# Nanobody variants against an ArnR1-like winged helix protein

The target is an ArnR1-like winged helix-turn-helix domain-containing protein from Methanosarcinaceae, or one domain of it. Its site is a largely helical, hydrophobic patch with a charged rim. All structures here are predicted, and effects on binding are calculated from them, not measured.

Target: MKRRSRTDIAVDILRVAMNGAKKTHIVYEVNLNFNIAQKYLEMLKEKELIRHENGIFITTDKGKVFQEMAKELKL

Starting nanobody: QLQLVESGGGLVQAGGSMRLSCAASGSVTKYIDGWHRQAPGKQRELVAAILRKATYYDDSVKGRFTISRDNTKNTVYLQMNSLKVEDTAVYYCARYVFGYDGIFDYWGQGTQVTVSS

The two are predicted to dock like this:
Amino acid sequence: MKRRSRTDIAVDILRVAMNGAKKTHIVYEVNLNFNIAQKYLEMLKEKELIRHENGIFITTDKGKVFQEMAKELKL
Amino acid sequence: QLQLVESGGGLVQAGGSMRLSCAASGSVTKYIDGWHRQAPGKQRELVAAILRKATYYDDSVKGRFTISRDNTKNTVYLQMNSLKVEDTAVYYCARYVFGYDGIFDYWGQGTQVTVSS
Repeated sequence: MKRRSRTDIAVDILRVAMNGAKKTHIVYEVNLNFNIAQKYLEMLKEKELIRHENGIFITTDKGKVFQEMAKELKL
Repeated sequence: QLQLVESGGGLVQAGGSMRLSCAASGSVTKYIDGWHRQAPGKQRELVAAILRKATYYDDSVKGRFTISRDNTKNTVYLQMNSLKVEDTAVYYCARYVFGYDGIFDYWGQGTQVTVSS
């Protein structure tokens, strides 16, 4: 059984939020619980990989670059 | 103890060239190296990034700047050609490490690049 690293989860959040996503959508699509999702979203926002506007999380241009490049690491 | 040290900045005339270096001390396996810049009164912006053979360039520098890496020296370079006054900024190297516990970013102290007309 594959276990996801925290980096794998972070990249998945960036992928889901490419065109904007509510927190509940991210929780559902990435298969997280609310508290874990909050921790990832705070980390990603601090790294400027995601932004939060009016309840919508949107992957930033930097986040899109990093999500795309992370595919080279097979994360 | 990952440390990043930039060098190579300075004063250059418009149209000139300059190469920045960023020496990393430490051993990590999954990371993205990047160059950022911050002009006076502006937000810091990503200029170029490299992961293995994959590269990224901001549209404002595409065709003029080249990012490269020497794995034997654990050093990343930014070759800047056809420099413009608008390229004047403090340039920072950064390394984003993809760790098991999350993404960690490490930054150099910055090196000033001044392009005079």

Numbering is sequential along each chain and follows no antibody scheme. Initially, binder Ile32, Ala49, Leu51, Tyr56, Tyr96 and Phe98 cover target Val65, Phe66, Met69, Ala70 and Leu73. Binder Asp101 and Asp105 form salt bridges with target Arg6 and Lys47, respectively. Each step mutates the current lead, the best nanobody so far, and is compared with it.

## 1. Positions 51 and 99

Glutamine in place of Leu51, with tyrosine in place of Gly99, is disfavored by the calculation. Leu51 in CDR2 rests against target Met69, Glu72 and Leu73, while the Gly99 backbone in CDR3 hydrogen-bonds to target Thr7. The variant has no reliable pose. Polarity on the hydrophobic patch or bulk in the loop could be responsible.

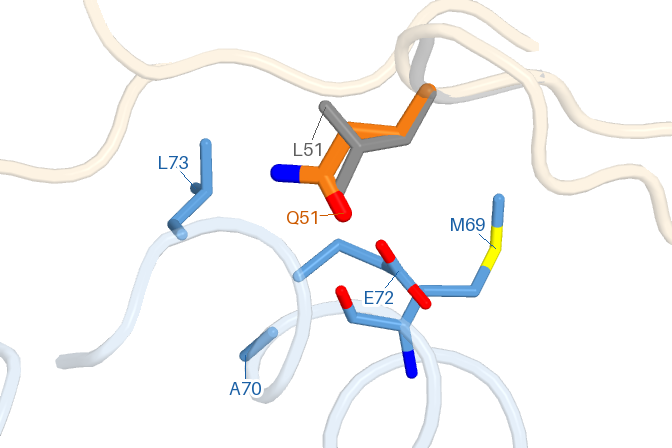
Glutamine (orange) in place of Leu51 (gray), overlaid on the lead's pose near target Met69, Ala70, Glu72 and Leu73 (blue). Each close-up shows one of several predicted models, with close polar atoms joined by dashes; only those that persist from model to model count as bonds in the text.

## 2. Positions 100 and 101

Methionine in place of Tyr100 and tyrosine in place of Asp101 give a predicted loss. In the lead, Tyr100 grazes target Arg6 and Asp101 pairs with its charge. The mutations remove that acid, but the variant cannot be placed confidently and neither can be singled out.

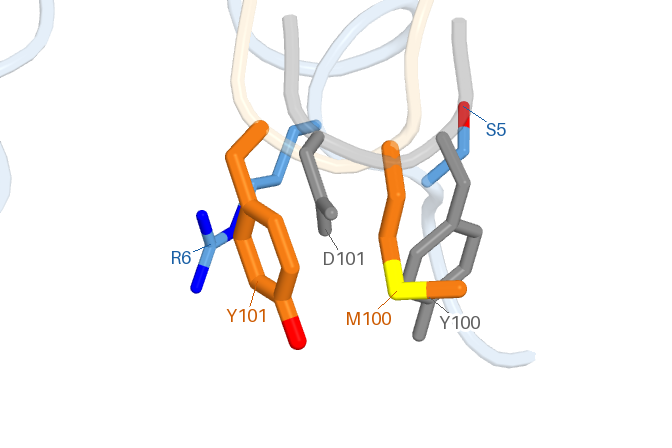
Methionine at 100 and tyrosine at 101, overlaid on the lead's pose near target Ser5 and Arg6.

## 3. Positions 96 and 98

With leucine in place of both Tyr96 and Phe98, the variant scores about level with the current lead and is not kept. Leu96 retains target Phe66 but loses the hydrogen bond to Lys62. Leu98 keeps target Thr7, Ala70 and Leu73 and adds Phe66 and Leu75. Binder Asp101 trades its salt bridge for a backbone hydrogen bond. Wider packing may offset the lost polar contacts.

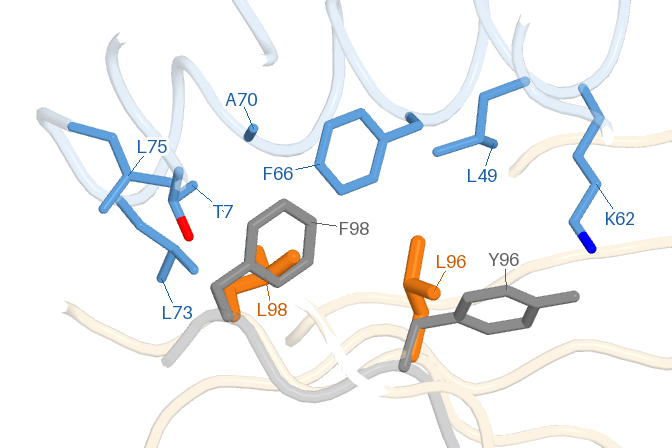
Leucines at 96 and 98, with target Thr7, Lys62, Phe66, Ala70 and Leu73.

## 4. Position 100

Glutamine in place of Tyr100 scores below the current lead. No dependable pose emerges, which the tyrosine's marginal contact with target Arg6 does not explain. The ring may help shape CDR3.

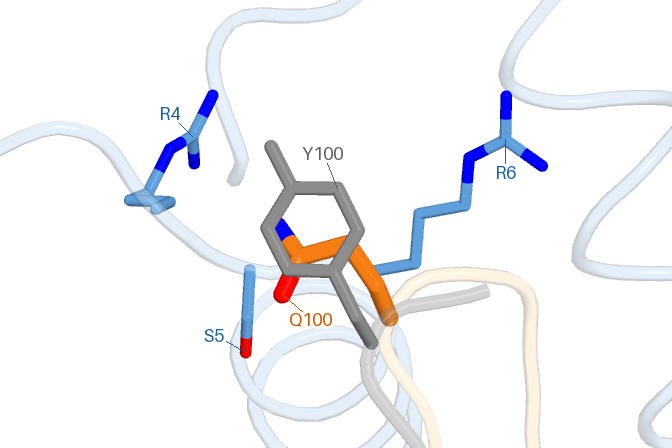
Glutamine at 100, overlaid on the lead's pose near target Arg4, Ser5 and Arg6.

## 5. Position 98

The calculation disfavors tryptophan in place of Phe98. The phenyl ring sits among target Thr7, Ala70 and Leu73, whereas the variant's placement is uncertain. Since leucine is tolerated in step 3, the indole may simply be too large.

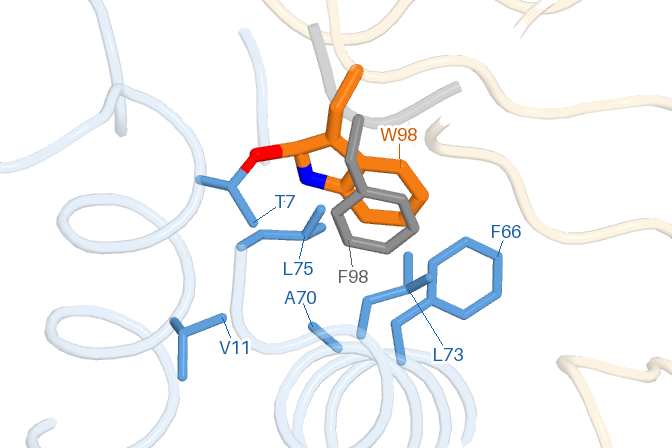
Tryptophan at 98, with target Thr7, Val11, Phe66, Ala70 and Leu73.

## 6. Position 54

Arginine in place of Ala54 brings a predicted gain, and the variant becomes the current lead. Alanine hardly reaches target Met69 and Glu72, but arginine forms salt bridges with both Glu68 and Glu72. A long, positive side chain appears to suit this acidic edge. Elsewhere, binder Gly102 gains a backbone hydrogen bond to target Thr7, and binder Asp101 loses its salt bridge.

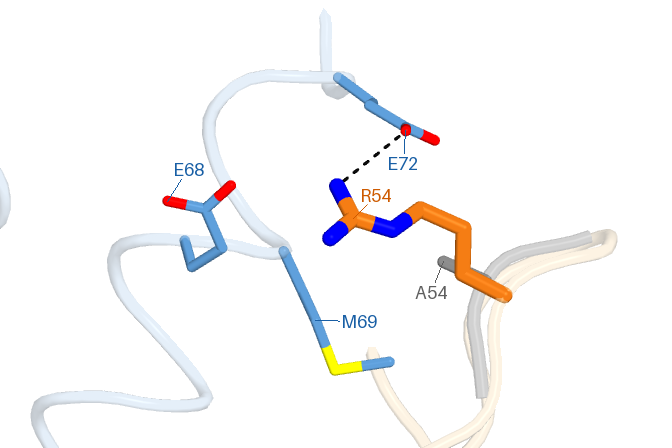
Arginine at 54, with target Glu68, Met69 and Glu72.

## 7. Position 96

Tryptophan in place of Tyr96 is a predicted loss. It keeps the packing against target Lys62 and Phe66 and adds Leu49, but gives up the hydrogen bond to Lys62. Binder Ile32 also parts from target Phe66. The same bond disappears without net cost in step 3, so bulk may contribute here.

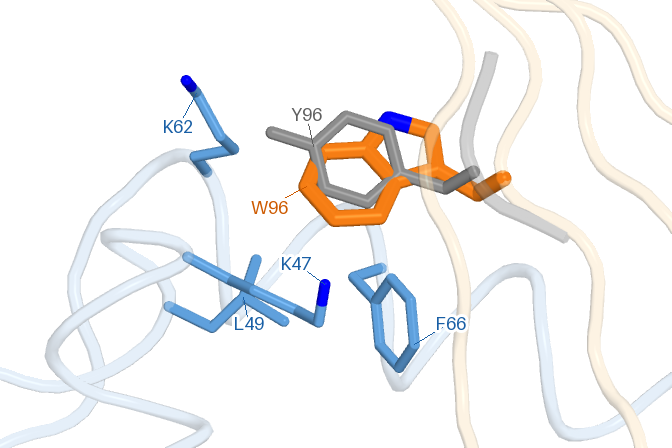
Tryptophan at 96, with target Lys47, Leu49, Lys62 and Phe66.

## 8. Position 31

Phenylalanine in place of Tyr31 scores above the current lead and is carried forward. Either ring at this CDR1 position only brushes target Leu73, and binder Arg54 loses its packing against target Glu72. The contacts do not explain why removing the hydroxyl helps.

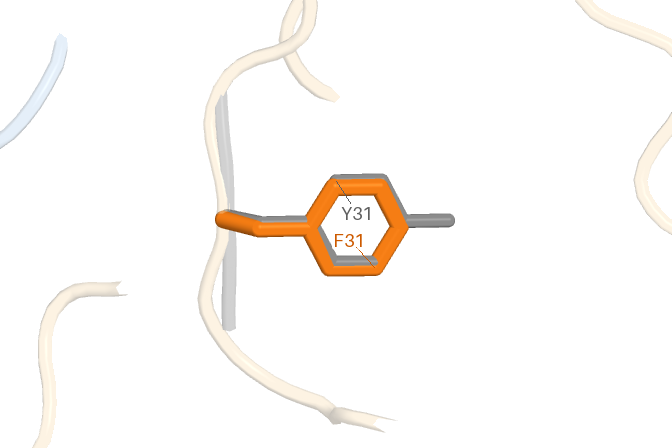
Phenylalanine at 31, with no target residue near enough to draw.

## 9. Position 103

Histidine in place of Ile103 is strongly disfavored. The CDR3 isoleucine lies against target Thr7 and Lys47 and makes a backbone hydrogen bond with the latter. The variant finds no convincing pose, suggesting that a polar ring substitutes poorly for aliphatic packing here.

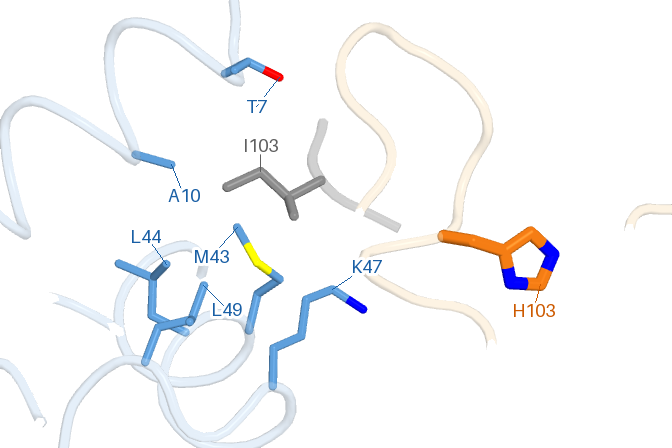
Histidine at 103, overlaid on the lead's pose near target Thr7, Ala10, Lys47 and Leu49.

## 10. Positions 98 and 101

Threonine in place of Phe98, with tyrosine in place of Asp101, produces a large predicted loss. In the lead, Phe98 contacts target Thr7, Phe66, Ala70 and Leu73, while Asp101 only skims Arg6. The variant's pose is unresolved. Losing the central ring is the likelier cause, although the pair does not isolate it.

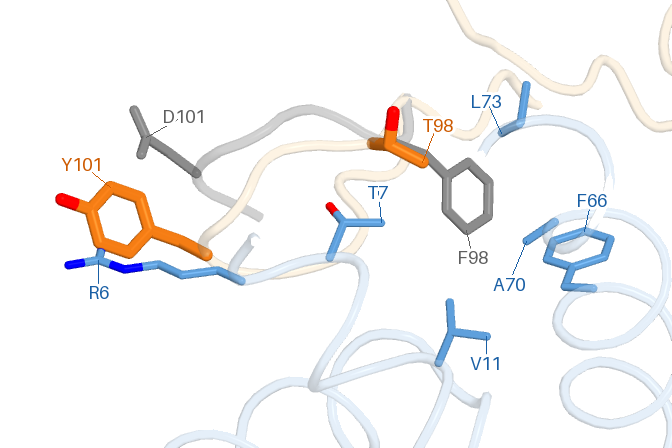
Threonine at 98 and tyrosine at 101, overlaid on the lead's pose near target Arg6, Thr7, Phe66, Ala70 and Leu73.

## 11. Position 56

Methionine in place of Tyr56 scores far below the current lead. Tyrosine rests on target Val65, and methionine additionally reaches Lys64, Glu68 and Met69. However, the pose shifts, and binder Lys30, Ile32 and His36 lose packing against target Leu73, Phe66 and Lys62, respectively. The extra local contact seems to cost the wider fit.

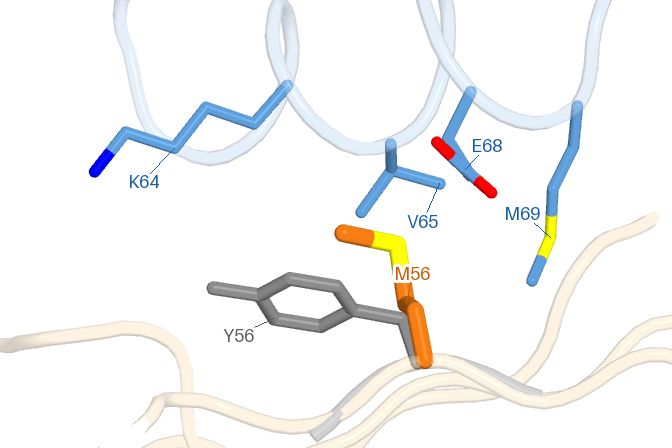
Methionine at 56 near target Lys64, Val65, Glu68 and Met69, with the old binder overlaid on the new pose.

## 12. Positions 51 and 101

Histidine in place of Leu51 and leucine in place of Asp101 are together heavily disfavored. Leu51 covers target Met69 and Leu73, whereas Asp101 scarcely meets Arg6. No trustworthy pose results. As in step 1, polarity at 51 is a plausible cause, but it is not tested alone.

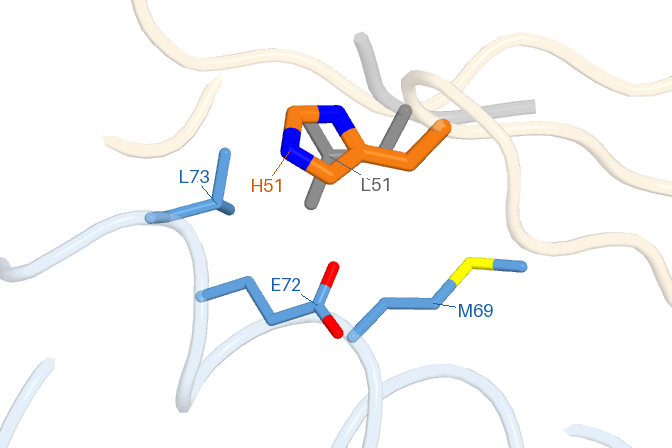
Histidine at 51, with target Met69, Glu72 and Leu73.

## 13. Positions 30 and 104

Asparagine in place of Lys30, with methionine in place of Phe104, is favored by the calculation, and both join the current lead. Asn30 still touches target Leu73, but the hydrogen bond moves from that residue's backbone to that of Lys74. Either residue at 104 only grazes target Lys47. Framework His36 gains a hydrogen bond to target Lys62. The short amide may suit the target's tail, though neither mutation can take sole credit.

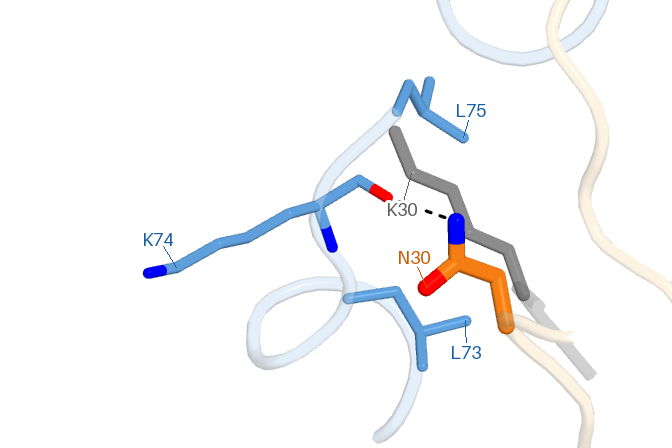
Asparagine at 30, with target Leu73, Lys74 and Leu75.

## 14. Positions 52 and 99

Leucine in place of Arg52 and histidine in place of Gly99 give a large predicted loss. Position 52 goes from brushing target Glu72 and Leu73 to having no consistent partner, while His99 keeps the backbone bond to target Thr7. Binder His36 and Leu46 lose packing against target Lys62 and Phe66, respectively, hinting at an indirect disturbance by either mutation.

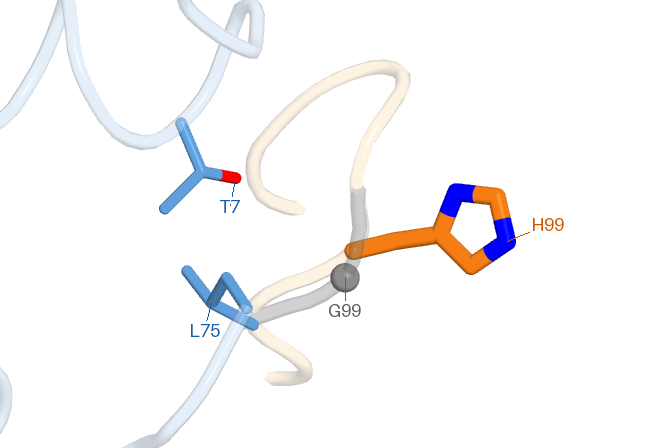
Histidine at 99, with target Thr7 and Leu75.

## 15. Position 101

Glutamate in place of Asp101 makes essentially no predicted difference and is not retained. The longer acid forms a salt bridge with target Arg6, which aspartate hardly reaches. Together with step 6, this suggests that the bridge contributes little.

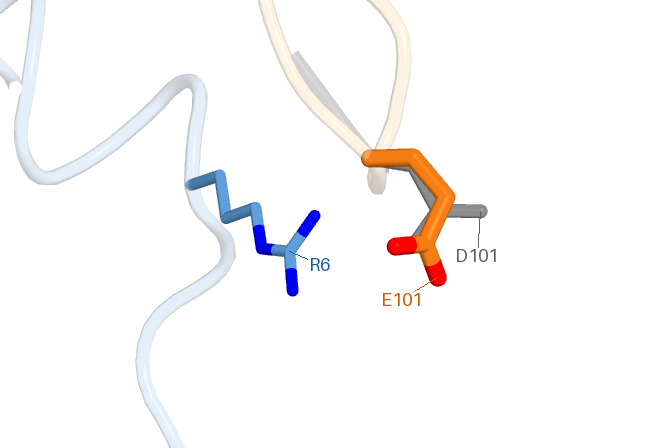
Glutamate at 101, with target Arg6.

## 16. Position 32

With leucine in place of Ile32, the variant scores far below the current lead. Isoleucine spans target Phe66 and Met69, but leucine holds only Met69. Binder Asn30 and His36 also lose their hydrogen bonds to the target. The two side chains are isomers, so the position of the branch probably matters.

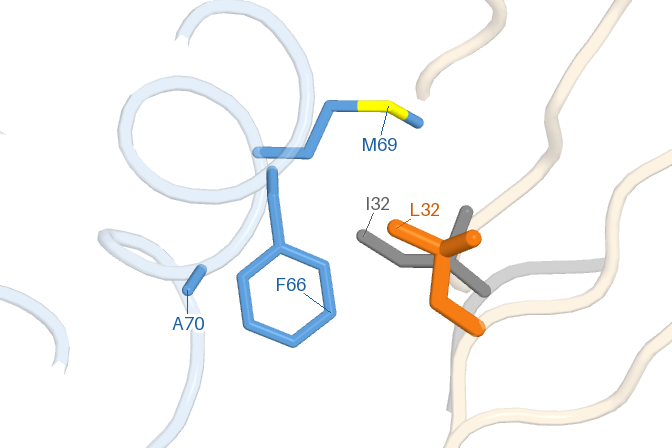
Leucine at 32, with target Phe66, Met69 and Ala70.

## The resulting design and the target's preferences

The best design carries Asn30, Phe31, Arg54 and Met104. It scores far above the start and has a confidently predicted interface.

Final nanobody: QLQLVESGGGLVQAGGSMRLSCAASGSVTNFIDGWHRQAPGKQRELVAAILRKRTYYDDSVKGRFTISRDNTKNTVYLQMNSLKVEDTAVYYCARYVFGYDGIMDYWGQGTQVTVSS

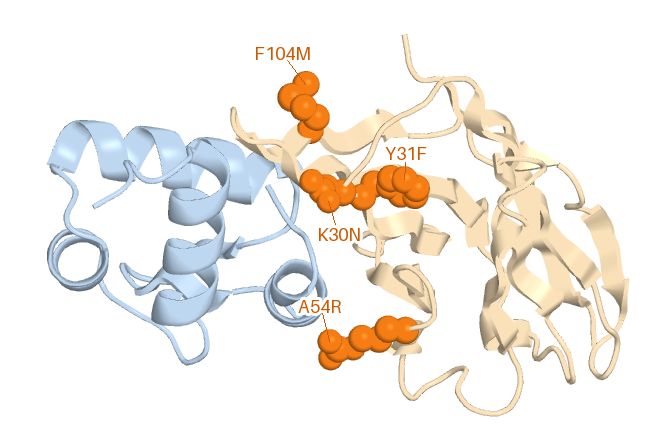
The final complex, with the target pale blue, the binder pale orange and side chains that differ from the start as orange spheres.

The predictions favor a closely fitted hydrophobic core over target Val65, Phe66, Met69, Ala70 and Leu73. On the binder, this means isoleucine at 32, tyrosine at 56 and probably leucine at 51, along with Tyr96 and Phe98, for which a pair of leucines does about as well. At the rim, they favor binder Ile103 against target Lys47 and binder Arg54 facing target Glu68 and Glu72. Binder Phe31, Tyr100 and the Asn30–Met104 combination are also preferred, for less certain reasons.

The calculations argue against tryptophan at 96 or 98, leucine at 32, methionine at 56, glutamine at 100 and histidine at 103. Polar residues at 51 or 98 and bulky ones at 99 also look unfavorable, though only from paired mutations. Added contacts alone do not ensure a predicted gain, especially when they unsettle the rest of the interface.